# Designing a nanobody against a Maritalea sugar phosphotransferase

Target, protein-N(Pi)-phosphohistidine--sugar phosphotransferase (possibly a single domain): MEIAQILASKAIVPCAKVTCKRQLLQLAAERASEVVGLDAHQIFETLKEREQLGSTGLGDGIAIPHGKLKGLDGVHCILIRLEHGIEFEAVDDKPVDLAFVLLAPQGSGADHLKALSRIARLTRTPGLMERLRKMQSAEDIHEFLTREAEETNAA

Starting nanobody: QVQLQESGGGSVQPGGSLTLSCAASGYTYNPEAAGWFRQAPGKENEGVAAITTKDGRTTYADSVKGRFTISRDNAKDTVYLRMNSLKPEDTAIYYCASTDLTFLYFDEFEYWGQGTQVTVSS

Residues are numbered sequentially along each chain, not by an antibody scheme. All structures and binding effects were predicted by computer, and none was measured.

The target site comprised helical residues R50, L53, L113, K114, L116, S117, A120, R121 and R124, strand residue H66, and loop residues S55 to L58, I64 and V91. It mixed positive charges with hydrophobic patches. The starting binder met it mostly through CDR3, along with Y29 and E32 in CDR1 and R57 in CDR2. Each candidate carried changes to the baseline, the best binder up to that point.

Candidate 1. Y29->N + R57->Y was predicted to be highly unfavorable for binding. The binder's Y29 had rested against target R121, and its R57 against target V91. The candidate could not be placed reliably, so its contacts were unknown. Asparagine may have been too small to replace the ring.

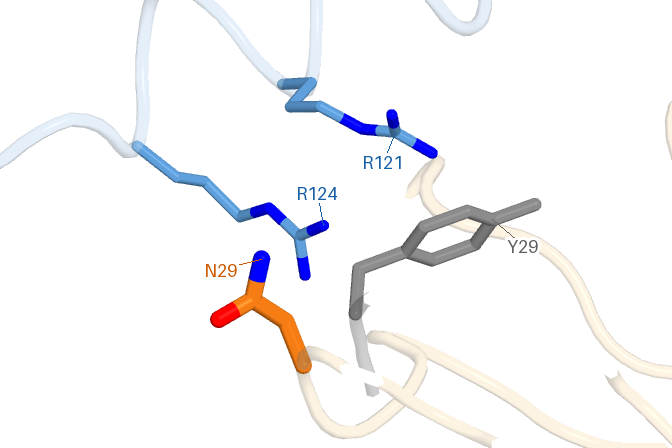
Y29->N near target R121 and R124, with the old side chain gray, the new one orange and target residues blue. In every panel, a dashed line is a polar contact in that particular model; the text goes by what most predictions agree on, which may be fewer bonds.

Candidate 2. Bearing Y29->T + L101->I, the binder was predicted to bind much less strongly. L101, in CDR3, had made a hydrophobic contact with target L116. Isoleucine branches closer to the backbone and may have fitted differently, but the ring at 29 was also gone, and no dependable complex emerged.

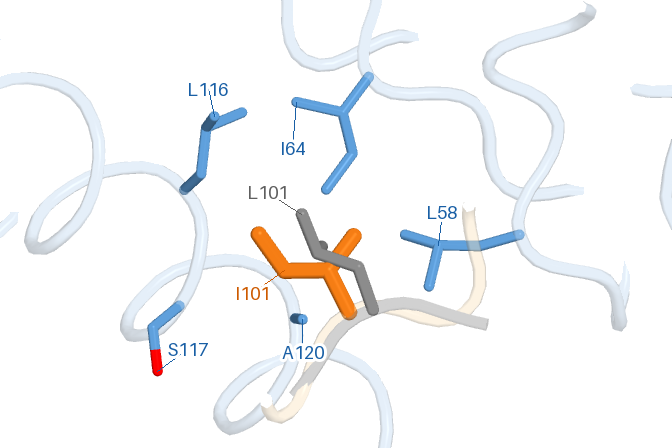
L101->I among target L58, I64 and L116.

Candidate 3. The modeling suggested that Y29->D + R57->V greatly loosened binding. Aspartate might have paired with target R121, and valine might have suited target V91. Both were much shorter than the residues they replaced, however, and the binder found no convincing position.

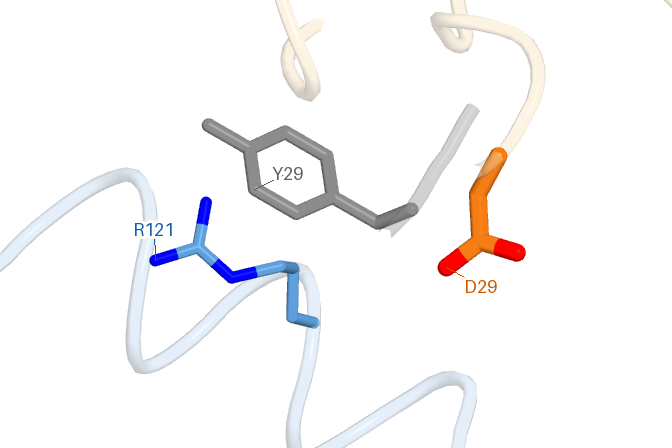
Y29->D beside target R121.

Candidate 4. Given F103->L + Y105->A, the binder was expected to bind far worse. In CDR3, F103 had covered target T56 and L58, while Y105 lay against target R50 and L53. Removing both rings probably cost too much buried surface, although no reliable structure showed this.

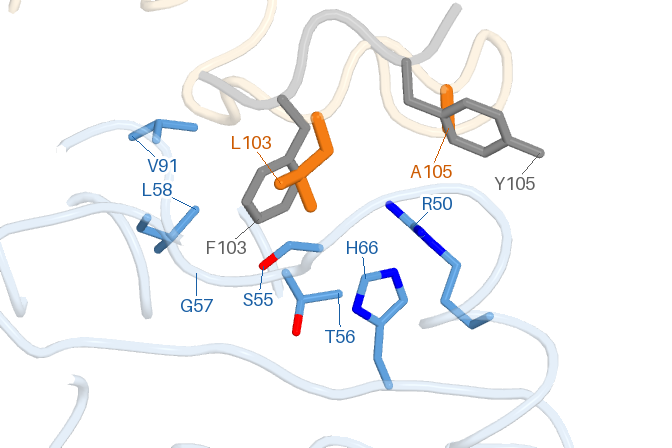
F103->L + Y105->A near target R50, T56 and L58.

Candidate 5. D100->Y + E110->I seemed to hurt predicted binding. The binder's D100 had formed salt bridges with target R121 and R124, and both of these CDR3 acids had hydrogen-bonded to target S117. The new placement was uncertain, but neither replacement could pair with a positive charge.

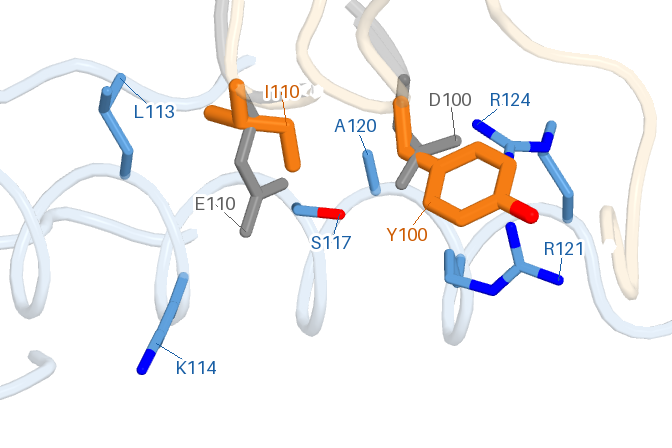
D100->Y + E110->I laid onto the earlier pose, near target S117, R121 and R124.

Candidate 6. Compared with the baseline, the binder carrying Y29->R + L101->F showed a large loss of computed affinity. No trustworthy complex was obtained. Arginine may have been repelled by target R121, or phenylalanine may have crowded target L116.

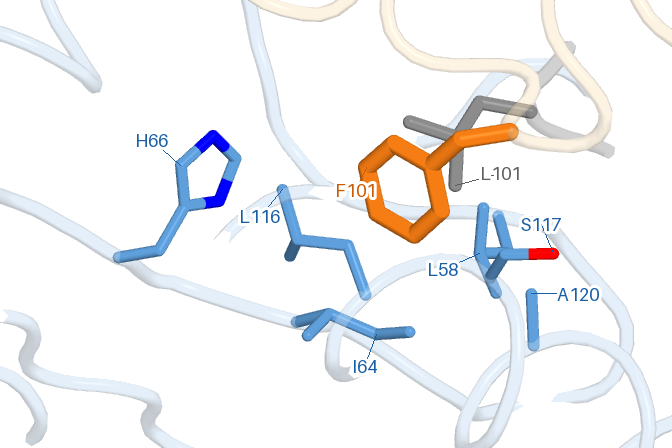
L101->F near target I64, H66 and L116.

Candidate 7. K54->W + T102->R was strongly unfavorable for predicted binding. K54, in CDR2, had no lasting target contact, whereas T102, in CDR3, had hydrogen-bonded to the backbone of target L58. The binding mode was unresolved. A long cation near target R124 was one plausible liability.

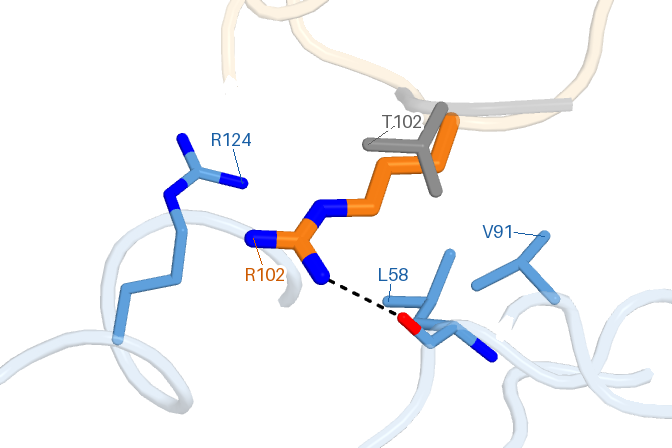
T102->R near target L58, V91 and R124.

Candidate 8. With T102->Y + E108->R, the binder was modeled to bind less strongly. E108, in CDR3, had made a salt bridge with target R50, a hydrogen bond to H66 and a contact with L113. Reversing its charge presumably introduced repulsion, and threonine's hydrogen bond was also at risk. Neither effect could be checked in a reliable structure.

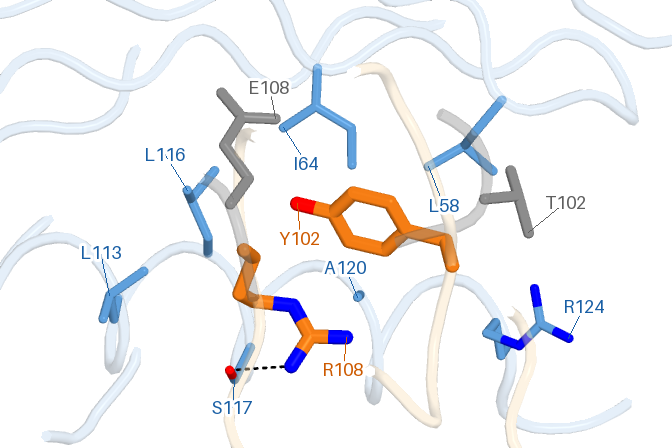
T102->Y + E108->R near target L58, L113 and R124.

Candidate 9. The modeled complex suggested that T102->P + F103->L tightened binding. Proline traded the hydrogen bond to target L58 for nonpolar contact with that residue, and leucine still covered target T56 and L58. Proline may also have stiffened CDR3 in a suitable shape, although the changes were not tested apart. This pair was carried into the new baseline.

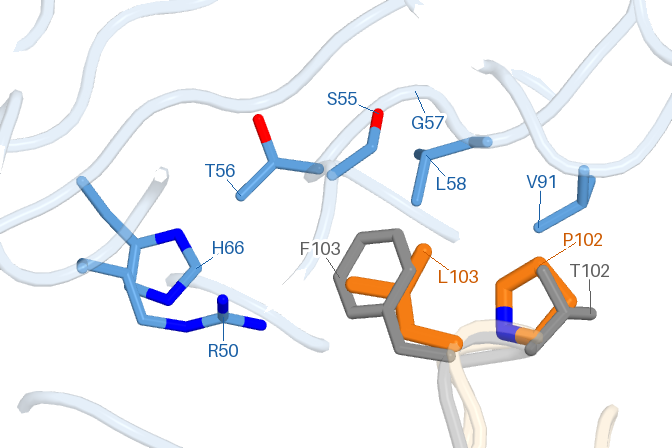
T102->P + F103->L beside target T56, L58 and V91.

Candidate 10. Given E32->Q + D100->E, the binder was likely to bind much worse. Both original acids had formed salt bridges with target R124, and D100 had also engaged target S117 and R121. One change removed a charge and the other moved one outward, possibly upsetting this network. No credible arrangement was found.

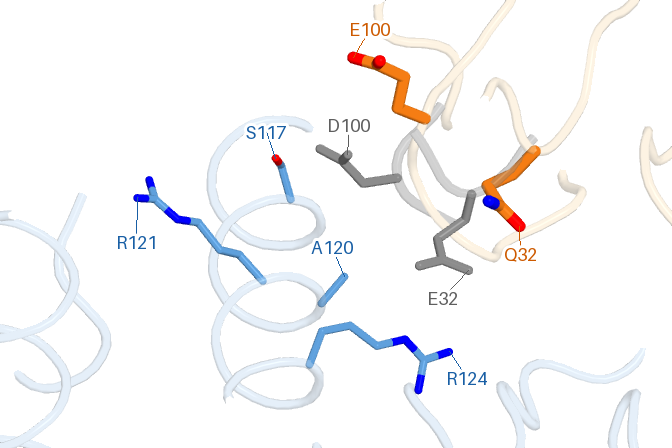
E32->Q + D100->E near target S117, R121 and R124.

Candidate 11. D100->W + E110->Y appeared to hurt badly in the predictions, and the baseline stood. E110 had by then only grazed target L113, K114 and S117. Losing the salt bridges of D100 to a bulky ring was therefore the likelier problem, though the candidate's position remained uncertain.

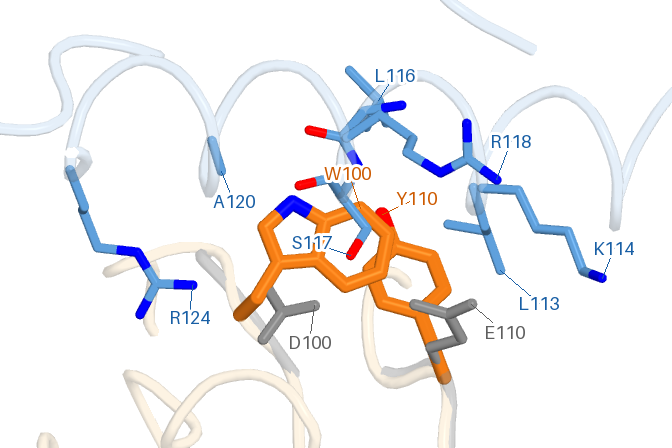
D100->W + E110->Y laid onto the earlier pose, near target L113, S117 and R124.

Candidate 12. Relative to the baseline, the binder carrying L101->P + Y111->P showed a loss of predicted affinity. P101 touched target A120 instead of L116, and the hydrogen bond from Y111, in CDR3, to target R121 disappeared. The binder's E108 gained contact with target H66 and L116, apparently too little to compensate.

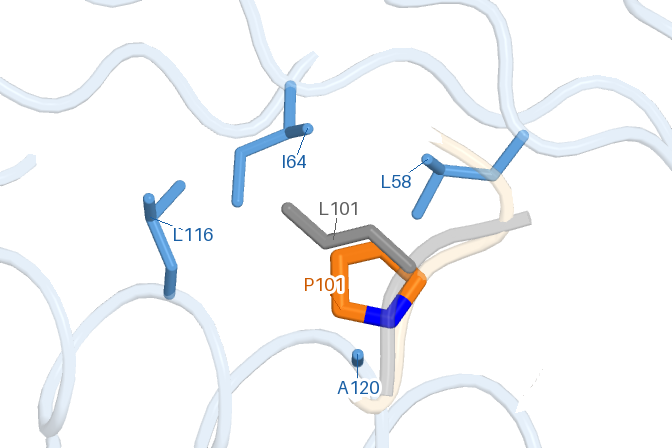
L101->P near target L116 and A120.

Candidate 13. E32->L + P102->T was computed to be very unfavorable for binding. Leucine still lay against target R124 but could not form the salt bridge. Threonine contacted target V91 rather than L58, and the binder's D100 lost its hydrogen bond to target S117. The disturbance thus extended beyond the changed residues.

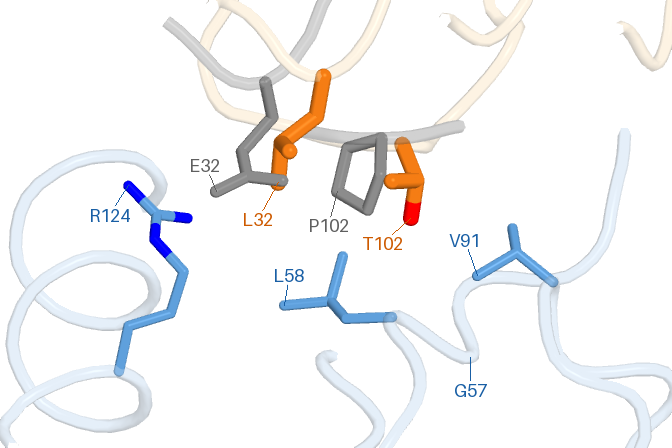
E32->L + P102->T near target L58, V91 and R124.

Candidate 14. Bearing E32->Q + E108->H, the binder was expected to bind far less strongly. Q32 stayed against target R124, H108 hydrogen-bonded to target H66, and the binder's D100 gained a backbone hydrogen bond with target R124. Yet the salt bridges from 32 to R124 and from 108 to R50 were gone, suggesting that neutral contacts were poor substitutes.

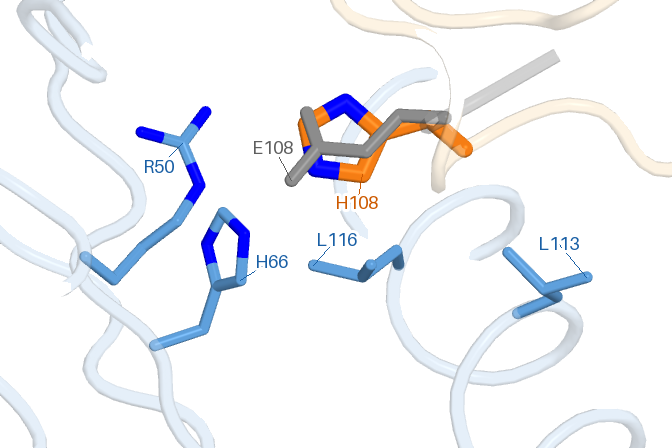
E108->H near target R50, H66 and L113.

Candidate 15. The model indicated that Y29->L + E32->D loosened binding sharply. Aspartate preserved the salt bridge with target R124 but lost glutamate's close fit against it. Leucine only brushed target R121, and the binder's D100 also lost its snug contact there. Charge alone apparently did not suffice.

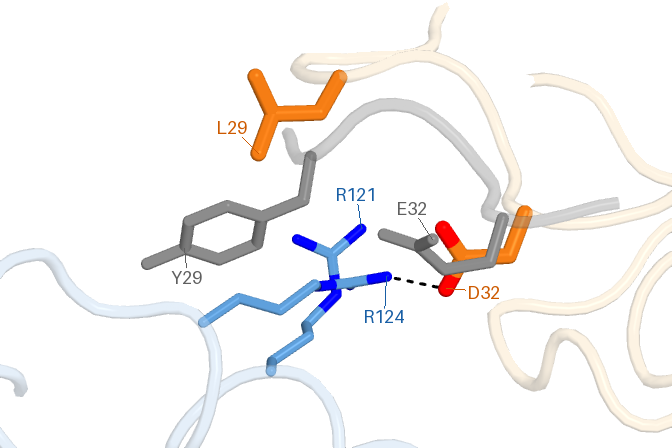
Y29->L + E32->D beside target R121 and R124.

Candidate 16. Given P102->L + L103->I, the binder was predicted to bind much worse. Both original residues had leaned on target L58, and the candidate could not be positioned with confidence. Since the replacements were also hydrophobic, shape or backbone restraint probably mattered.

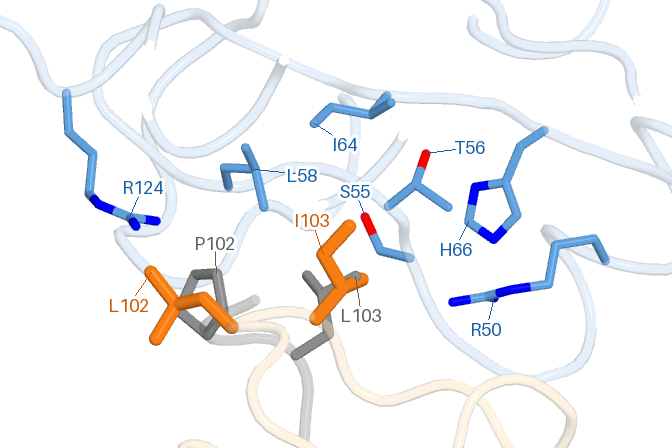
P102->L + L103->I near target T56, L58 and I64.

Candidate 17. L103->F + E110->L seemed to help predicted binding. The restored ring kept contact with target T56 and L58 and extended to G57, I64 and V91. L110 settled against target L113 and K114, which glutamate had only skimmed, and the binder's D100 gained a backbone hydrogen bond with target R124. Better nonpolar burial at either position could explain the gain. Both changes entered the baseline.

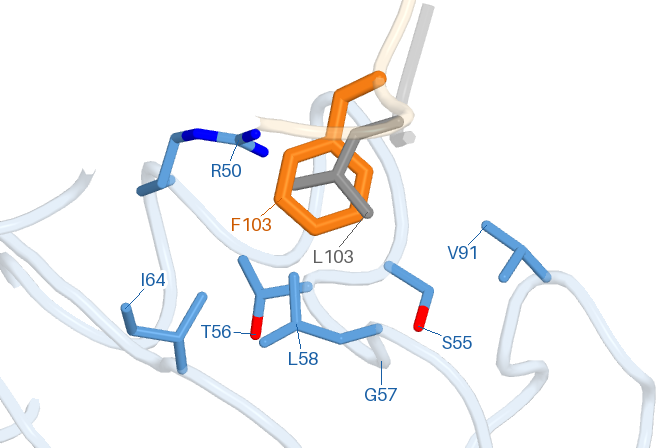
L103->F among target T56, G57, L58, I64 and V91.

Candidate 18. Against this baseline, the binder carrying E32->Q + D100->E showed a loss of modeled affinity. It adopted a different pose, in which Q32 had no stable target contact. E100 formed a salt bridge with target R124 but gave up aspartate's interactions with target S117 and R121, suggesting that the longer acid fitted this spot less well.

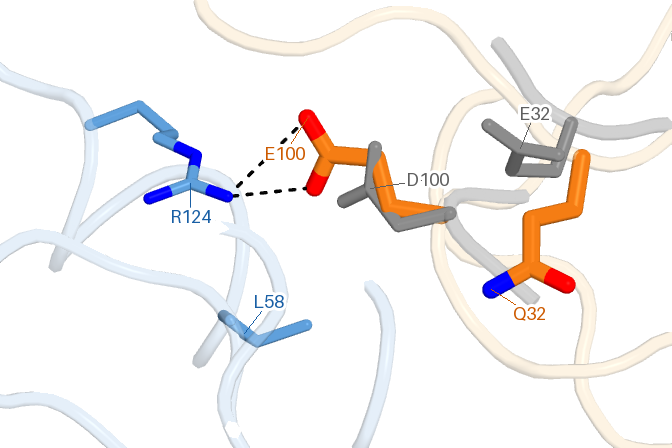
E32->Q + D100->E near target L58 and R124, with the old binder laid onto the new pose.

Candidate 17 was the best design overall: QVQLQESGGGSVQPGGSLTLSCAASGYTYNPEAAGWFRQAPGKENEGVAAITTKDGRTTYADSVKGRFTISRDNAKDTVYLRMNSLKPEDTAIYYCASTDLPFLYFDEFLYWGQGTQVTVSS

It differed from the start only by T102->P + E110->L, since position 103 had returned to phenylalanine. It was predicted to bind far better than the starting nanobody, with moderate confidence in the modeled interface.

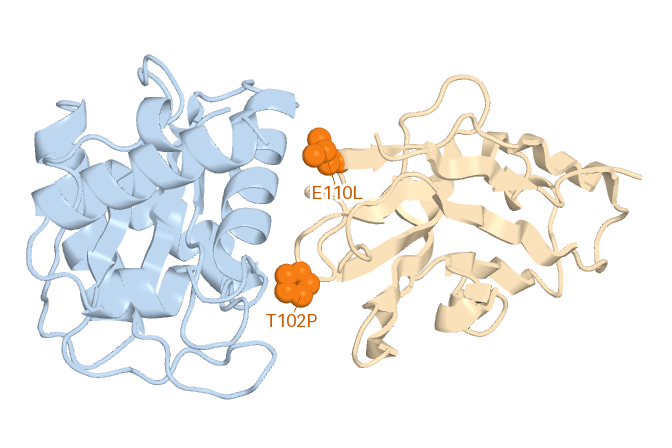
The final complex, with the target pale blue, the binder pale orange and side chains differing from the start as orange spheres.

Because changes came in pairs, preferences at single positions remain inferences. The predictions favored acids facing the target's arginines: binder E32 at R124, D100 at R121 and S117, and E108 at R50 and H66. They also favored keeping the binder's tyrosines, with Y29 against target R121, Y105 against R50 and L53, and Y111 hydrogen-bonded to S117 and R121.

For nonpolar contact, the predictions favored binder L101 against target L116, a compact, rigid P102 against L58 and V91, an aromatic F103 across the T56 to L58 loop and I64, and L110 against L113 and K114. They argued against neutralizing, reversing or resizing the acids at 32, 100 and 108, replacing the ring at 29, or putting a large side chain at 102.